# Substitutions in an antibody against a Sphingomonas LprI-like protein

A glutamate on a helix stood out in this binding site, lying between a hydrophobic patch and a pair of aspartates. The target was a lysozyme inhibitor LprI-like N-terminal domain-containing protein from an unclassified Sphingomonas, possibly just one domain of it. The binder was an antibody Fv. All structures and binding effects described here were computed, not measured.

Target sequence: MLIAGGLGSAPVAAGAQQDVTTGFSRAYQACIIYGETHNTIAIPQSECDARELRAQDARLNTAYKAVVARLSPARKADLRTDERNWILARDHKCAKLPDPDLTTECKINETIKRTAYLRRYK

Starting heavy and light chains: VH: QVHLVQSGAEVKKPGASVKVSCKASGYTFLMPLIHWVRQAPGQRLEWMGWISIQFGRTRYSQKFQDRVTITRDTSASTAYMELSSLRSEDTAVYYCALVDLDSDNFAFEIWGQGTMVTVSS VL: DIVMTQSPDSLAVSLGERATINCKSSQNLYSSKNKKNFLAWYQQKPGQPPKLLFYWASTRASGVPDRFSGSGSGTDFTLTISSLQAEDVAVYYCHQALQSPYTFGGGTKVEIK

Modelled complex:
Amino acid sequence: MLIAGGLGSAPVAAGAQQDVTTGFSRAYQACIIYGETHNTIAIPQSECDARELRAQDARLNTAYKAVVARLSPARKADLRTDERNWILARDHKCAKLPDPDLTTECKINETIKRTAYLRRYK
Amino acid sequence: QVHLVQSGAEVKKPGASVKVSCKASGYTFLMPLIHWVRQAPGQRLEWMGWISIQFGRTRYSQKFQDRVTITRDTSASTAYMELSSLRSEDTAVYYCALVDLDSDNFAFEIWGQGTMVTVSS
Amino acid sequence: DIVMTQSPDSLAVSLGERATINCKSSQNLYSSKNKKNFLAWYQQKPGQPPKLLFYWASTRASGVPDRFSGSGSGTDFTLTISSLQAEDVAVYYCHQALQSPYTFGGGTKVEIK
């Protein structure tokens, strides 16, 4: 049985440095590099962030569904409440940033962290 | 404790470029933002731009947008500021400052030691 | 751009006396979403980077002596040193963190009279 072939490949526990950059879609880095720094018709970095948030929201939803599928009805209800509360807290925290261009990046960061949390949910 | 260590002093001729590094040592929080600020002799501090280290997202002061490029190396916890087409009025001390966007205070609490860049013929 | 104007440009004060530094912004620095004024004060001594004294106009940064106080709101802000000490000789800058470009005041040089 090589499910355990992933024994050494289990995600390393989150450290502050690695969680965000390992969670980005491949397209995001290319988009950021060629956005505003090239001053071309390429899409602006704010659109790169918007696209990445949509991708990360989709990954979060996939992780959430995987957890729900293996929980008892009572634990499903608890997780649903926790997830709703988490979304509100994310949006509140990120809305406080002094530069509105950073609100989307804040949400990306929090969403990547939440996805990692859900992937380890017991 | 987080410390910012900048590269050493530079002497440049007009028309050249300079690239200053800023390495964060110690613990780095989840959303570090590095600001670049310069100070010409006897003058006020002047904000040049920022980079979000993890995202690579930049914002530039309109004054410098055509000549400044801010980049980073996430694995080295280092930001870089490159200023091109140097003029004598670009002679200044260049500072980096770190803000943790997870904190509620967005003031510049942590500063690098500064890098003197001298532009002369 | 938000213009930050400090007064006076320089100030000579006897040891133990009060020093008062004013900062005026061209726009209101209050953020309704944060419920804070995005004004900071920095102290800078020759050959050194700036040192943060206050953020949110009146919140003291770690390690800043009690003789320093920050006050004001909206567009008018004040840094006060209640009893000037020899180590307080420096240039003081106000700074707005509300919107880019994040502008600094022209500085106030404080000296011993």

Numbering is sequential along each chain, not by an antibody scheme. That glutamate, target E105, initially met heavy M31, S52, F55 and R57, while CDR-H3 and CDR-L1 reached the neighboring stretch from target K93 to P98. Each variant was built on and compared with the working design, the best so far, which changed only when a variant surpassed it.

## Heavy D102E

The heavy D102E variant was predicted to be about as effective a binder as the working design. In CDR-H3, the longer acid kept the salt bridge to target K93 but also stayed near the like charge of target E110, leaving the local electrostatics similar.

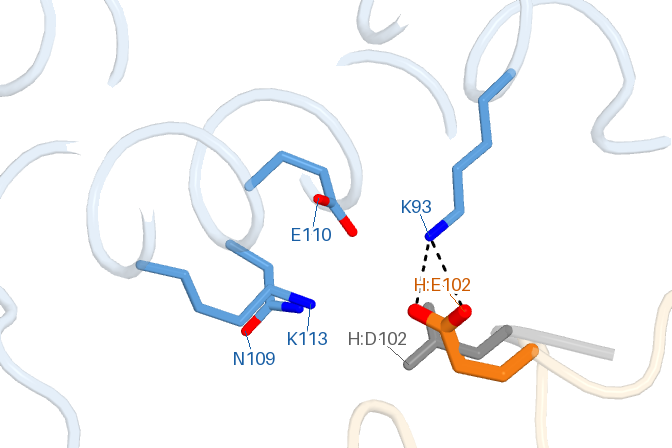
Heavy D102E near target K93 and E110, with the old side chain gray, the new one orange and target residues blue. Only one of the repeated predictions is pictured each time, with dashes for its possible hydrogen bonds; only those that persist from model to model count as bonds in the text.

## Heavy R57Y

With heavy R57Y, modelled binding moved downward. This CDR-H2 arginine had formed salt bridges with target D49, D101 and E105. Tyrosine preserved the packing and hydrogen-bonded to target D49, but in this setting that apparently did not make up for the lost charge pairing.

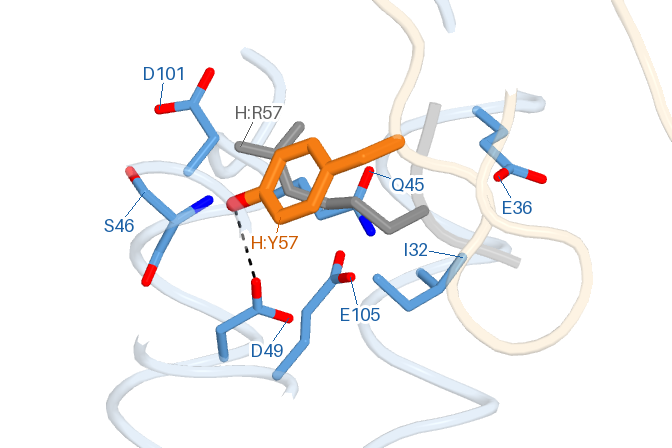
Heavy R57Y beside target Q45, D49, D101 and E105.

## Heavy R57N

Given heavy R57N, the antibody was predicted to bind less readily. Asparagine lay against target Q45 and hydrogen-bonded to target E105, but lost the contacts with target D49 and D101, and the pose shifted. Again, a lone neutral replacement seemed insufficient.

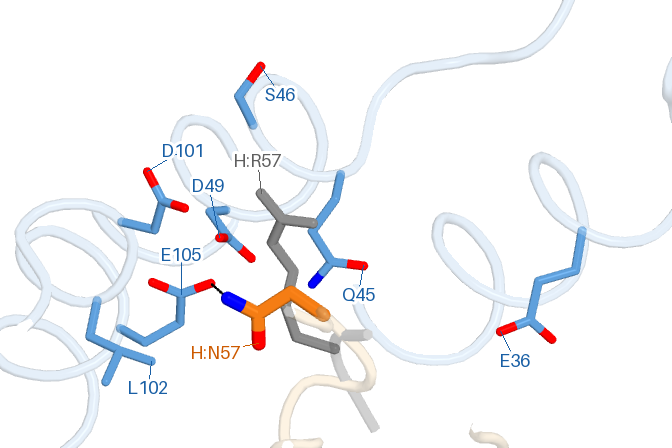
Heavy R57N among target Q45, D49, D101 and E105.

## Heavy L33F and T58L, light K33Y

Heavy L33F and T58L with light K33Y greatly weakened predicted binding. Heavy L33 had rested on target L102, heavy T58 had grazed target Q45, and light K33 had hydrogen-bonded to the backbone of target A95. The variant gave no reliable complex, so its contacts could not explain the loss.

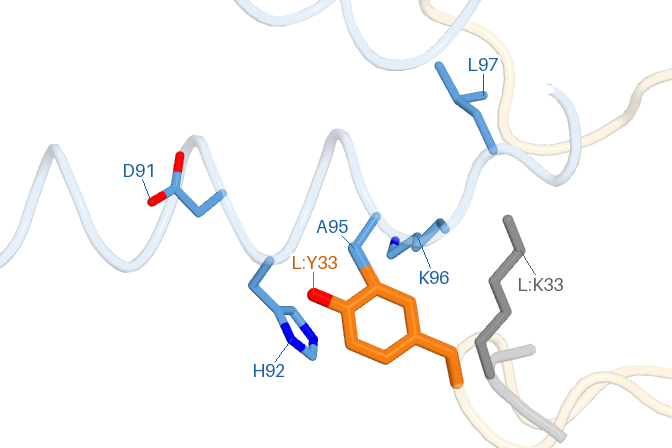
Light K33Y near target A95, K96 and L97.

## Light K33N and Y102R

Light K33N with Y102R lowered the computed affinity. In CDR-L1, asparagine only brushed target A95 and K96, without lysine's backbone hydrogen bond. In CDR-L3, tyrosine had skimmed target D99, whereas arginine found no stable partner despite its complementary charge.

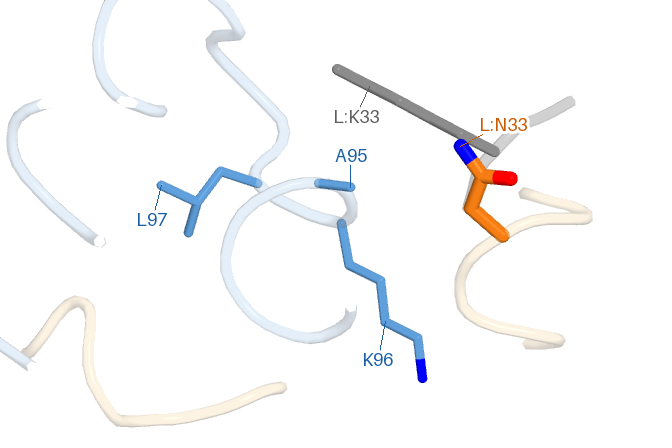
Light K33N beside target A95, K96 and L97.

## Heavy L33F and F106M

Heavy L33F with F106M gave a much weaker predicted binder. The original side chains had covered target L102, L97 and P98, and no dependable pose remained. Heavy L33F had now appeared in two such variants, suggesting that a ring might crowd target L102, although it was never tested alone.

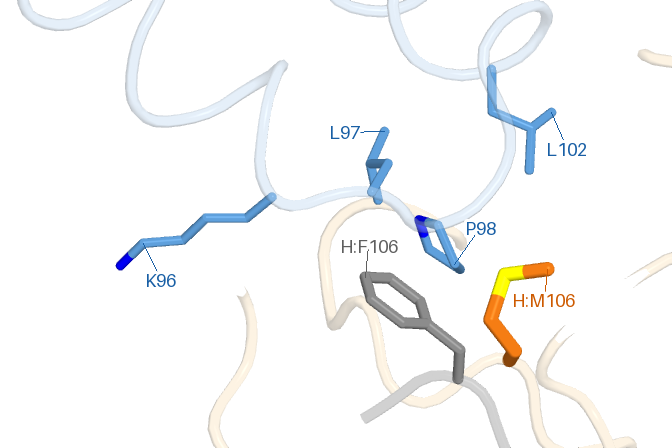
Heavy F106M near target L97, P98 and L102.

## Heavy L30M, F55M and F106L

After heavy L30M, F55M and F106L, modelled binding fell. The methionines kept their predecessors' partners: target K113 for heavy 30, and target F24, Y28, E105 and I108 for heavy 55. Heavy L106 retained target P98 but lost L97, and in the shifted pose heavy R57 left target E105. Losing the broad aromatic faces may have loosened the fit.

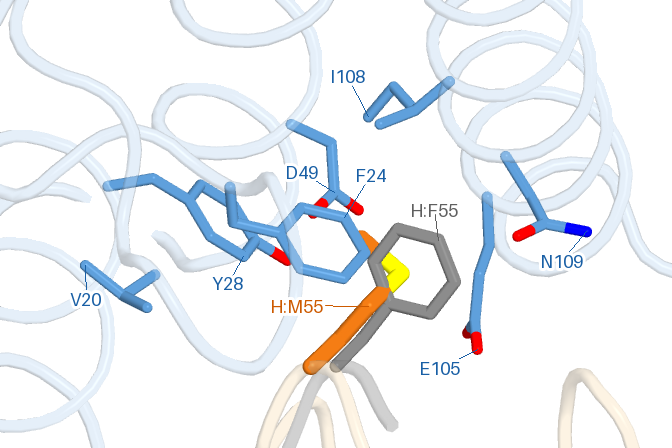
Heavy F55M against target F24, Y28, E105 and I108.

## Heavy F55N and D102F, light Y102H

Carrying heavy F55N and D102F and light Y102H, the antibody was expected to bind far less readily. No credible pose emerged. The substitutions put a small polar group where a ring had met target F24, Y28 and I108, and removed the acid paired with target K93. Either could have been costly, as could the light-chain change.

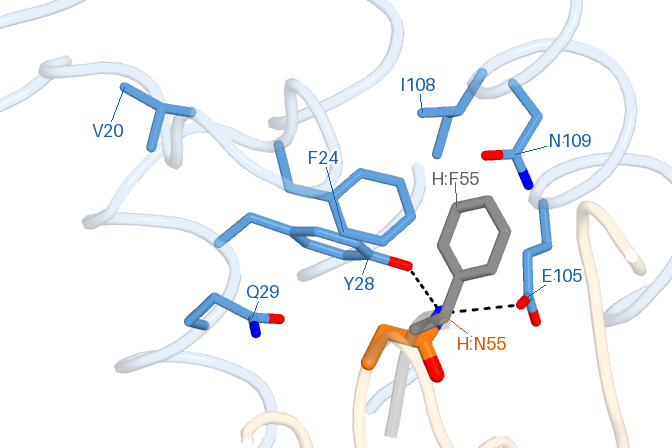
Heavy F55N near target F24, Y28 and I108.

## Heavy Y27N and L33P

Heavy Y27N with L33P weakened predicted binding. Heavy 27 had no lasting target contact before or after, and proline still touched target L102. However, the pose moved, and heavy M31 lost target E105, C106 and N109 despite new hydrogen bonds from CDR-H3. Either substitution might have reshaped CDR-H1.

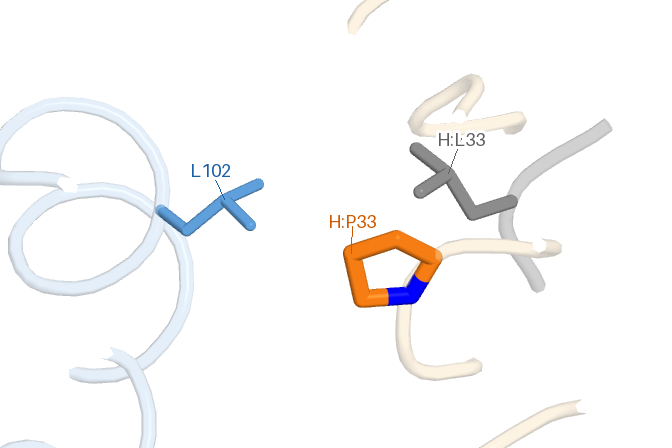
Heavy L33P beside target L102.

## Heavy F55L, light N34S and Y102F

In silico, heavy F55L with light N34S and Y102F sharply lowered affinity. Besides replacing the ring on the hydrophobic patch, this shortened light N34, which had lain against target K96 and hydrogen-bonded to its backbone, and removed a hydroxyl from light 102. The pose was too uncertain to apportion the damage.

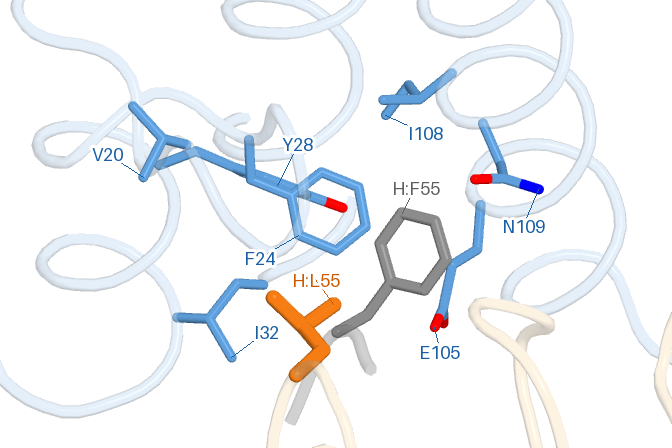
Heavy F55L near target F24, Y28 and I108.

## Light K33N

Light K33N alone made a stronger predicted binder and entered the working design. Asparagine kept the hydrogen bond to the backbone of target A95 and added packing against that residue. A shorter, uncharged side chain may sit more comfortably beside target K96. The result also implicated light Y102R in the earlier pair's decline.

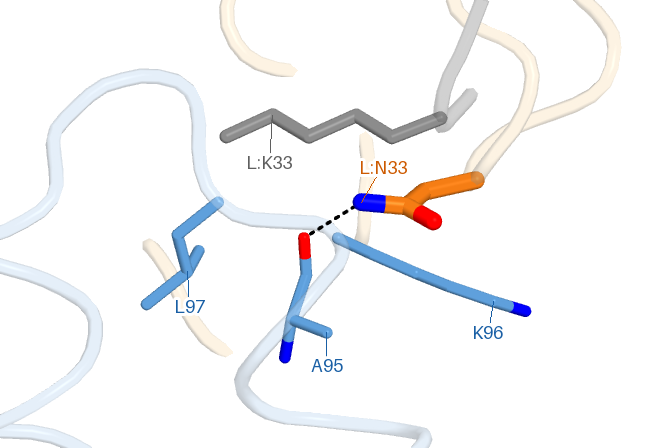
Light K33N next to target A95, K96 and L97.

## Light N33V and Y102F

Per the model, light N33V with Y102F moved binding downward. Valine packed against target A95 and K96 without the backbone hydrogen bond, while phenylalanine brushed target P98 but no longer D99. Valine's branching or the missing tyrosine hydroxyl could have been responsible.

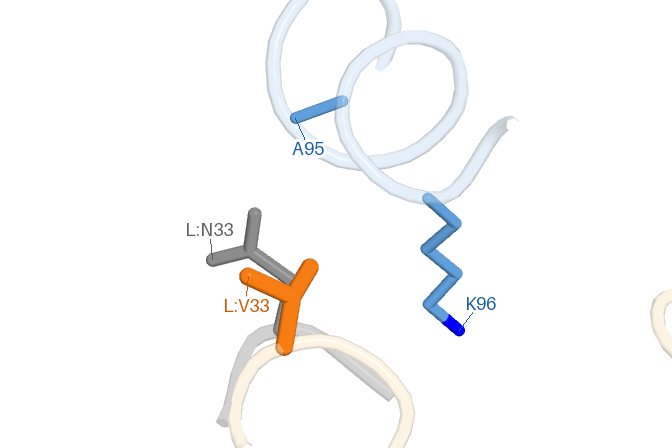
Light N33V beside target A95 and K96.

## Heavy D102E with light N33 in place

With heavy D102E, the updated antibody was predicted to bind much as before, and the substitution was set aside. Glutamate kept the salt bridge to target K93 and added a hydrogen bond to target N109, but remained near target E110. The extra bond brought no evident benefit.

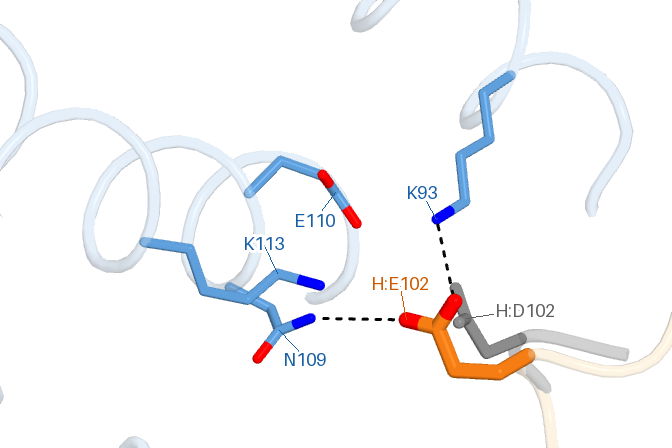
Heavy D102E among target K93, N109 and E110.

## Heavy F55L and F106S, light S100W

Heavy F55L and F106S with light S100W severely weakened modelled binding. Heavy L55 lost target I108 and picked up Q29 and I32. Heavy S106 lost target L97 and hardly reached P98, while light W100, like serine, only skimmed target D99. The pose shifted and heavy L33 left target L102, consistent with a loss of hydrophobic anchoring.

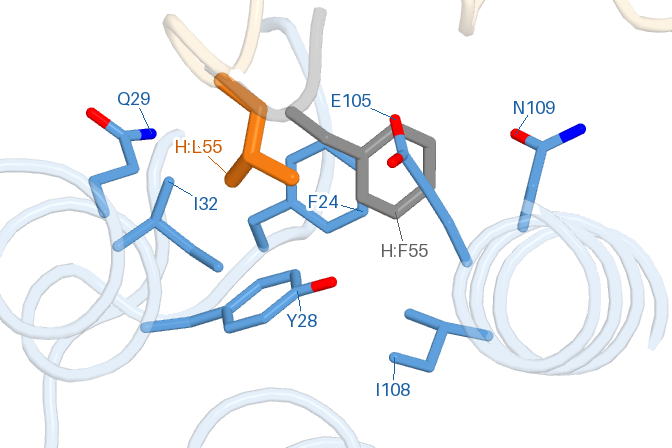
Heavy F55L among target F24, Y28, Q29, I32 and I108.

## Heavy R57W, light F38L and Y102T

Heavy R57W with light F38L and Y102T was expected to lower affinity steeply. Tryptophan could not supply arginine's salt bridges to target D49 and D101, and the light-chain changes removed rings near target P98. Without a trustworthy pose, the cause remained unresolved.

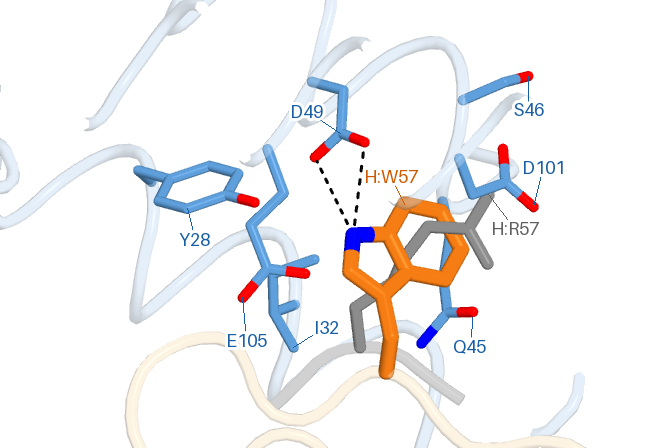
Heavy R57W near target Q45, D49 and D101.

## Heavy L30T, light N33A

Heavy L30T with light N33A gave a stronger predicted binder, and both were carried forward. Threonine gave up leucine's marginal contacts with target Q17, Q18 and K113. Alanine packed against target A95 and K96, so the backbone hydrogen bond was dispensable here. Elsewhere, heavy W50 gained target D101 and light Y102 hydrogen-bonded to target D99. The loops may have settled better, but neither substitution could be credited alone.

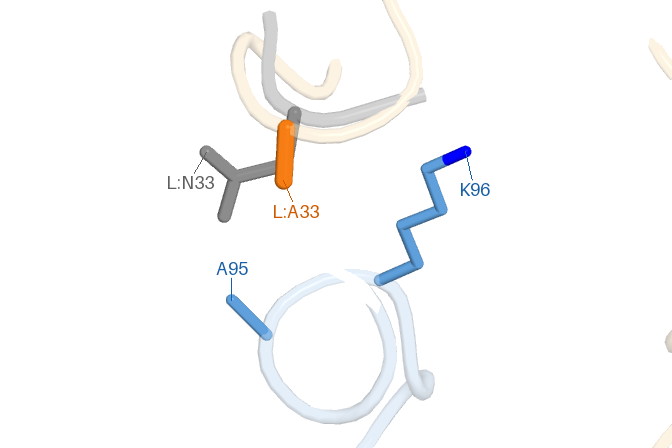
Light N33A beside target A95 and K96.

## Heavy S52N, R57T and D102E

With heavy S52N, R57T and D102E, modelled binding rose, and all three joined the working design. Heavy N52 retained serine's hydrogen bond to target E105. Heavy T57 gave up the salt bridges to target D49 and D101, but hydrogen-bonded to E105 and kept packing against I32 and Q45. Heavy E102 switched its salt bridge from target K93 to K113 and hydrogen-bonded to N109. Paired neutral donors may suit target E105, although only the combination was shown to help.

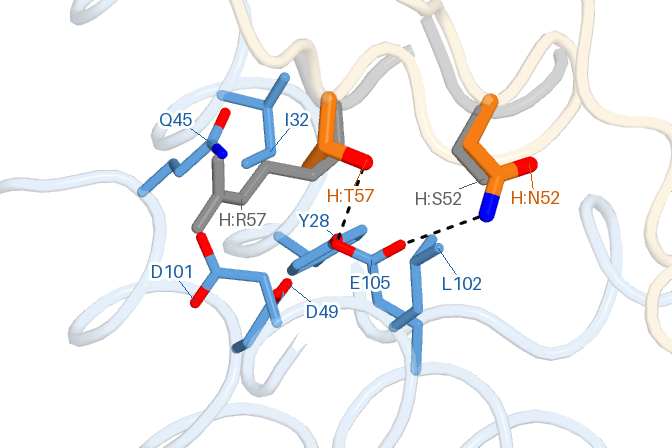
Heavy R57T and S52N near target I32, Q45 and E105.

## The resulting design

The best design combined heavy L30T, S52N, R57T and D102E with light K33A. It was predicted to bind far better than the starting antibody, with a confidently modelled interface.

Final heavy and light chains: VH: QVHLVQSGAEVKKPGASVKVSCKASGYTFTMPLIHWVRQAPGQRLEWMGWINIQFGTTRYSQKFQDRVTITRDTSASTAYMELSSLRSEDTAVYYCALVDLESDNFAFEIWGQGTMVTVSS VL: DIVMTQSPDSLAVSLGERATINCKSSQNLYSSANKKNFLAWYQQKPGQPPKLLFYWASTRASGVPDRFSGSGSGTDFTLTISSLQAEDVAVYYCHQALQSPYTFGGGTKVEIK

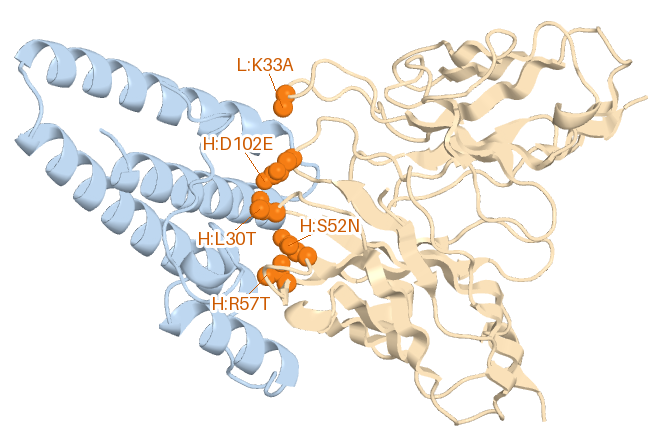
The final complex, with the target pale blue, the binder pale orange and side chains that differ from the start as orange spheres.

## What the predictions favor

The predictions favor keeping the hydrophobic contacts: aromatic heavy F55 on target F24, Y28 and I108, heavy M31 along the E105 helix, heavy L33, W50 and L101 around target L102, and heavy F106 and light F38 on target P98. Every variant that replaced heavy L33, F55 or F106 fared worse, though always alongside other changes.

Target E105 appears to want hydrogen-bond donors, finally supplied by heavy N52 and T57. Arginine at heavy 57 was replaceable in that combination, but tyrosine or asparagine alone is best avoided. Heavy R59 provided positive charge for target D99 and D101, while an acid at heavy 102 paired with a target lysine. In the final model, polar heavy T30 also hydrogen-bonded to target N109 and K113.

Along the target's A95 to P98 stretch, the predictions favor a small, uncharged residue at light 33, with light N34 and Y102 retained for backbone hydrogen bonds. No variant that replaced light Y102 improved, and arginine there is particularly suspect.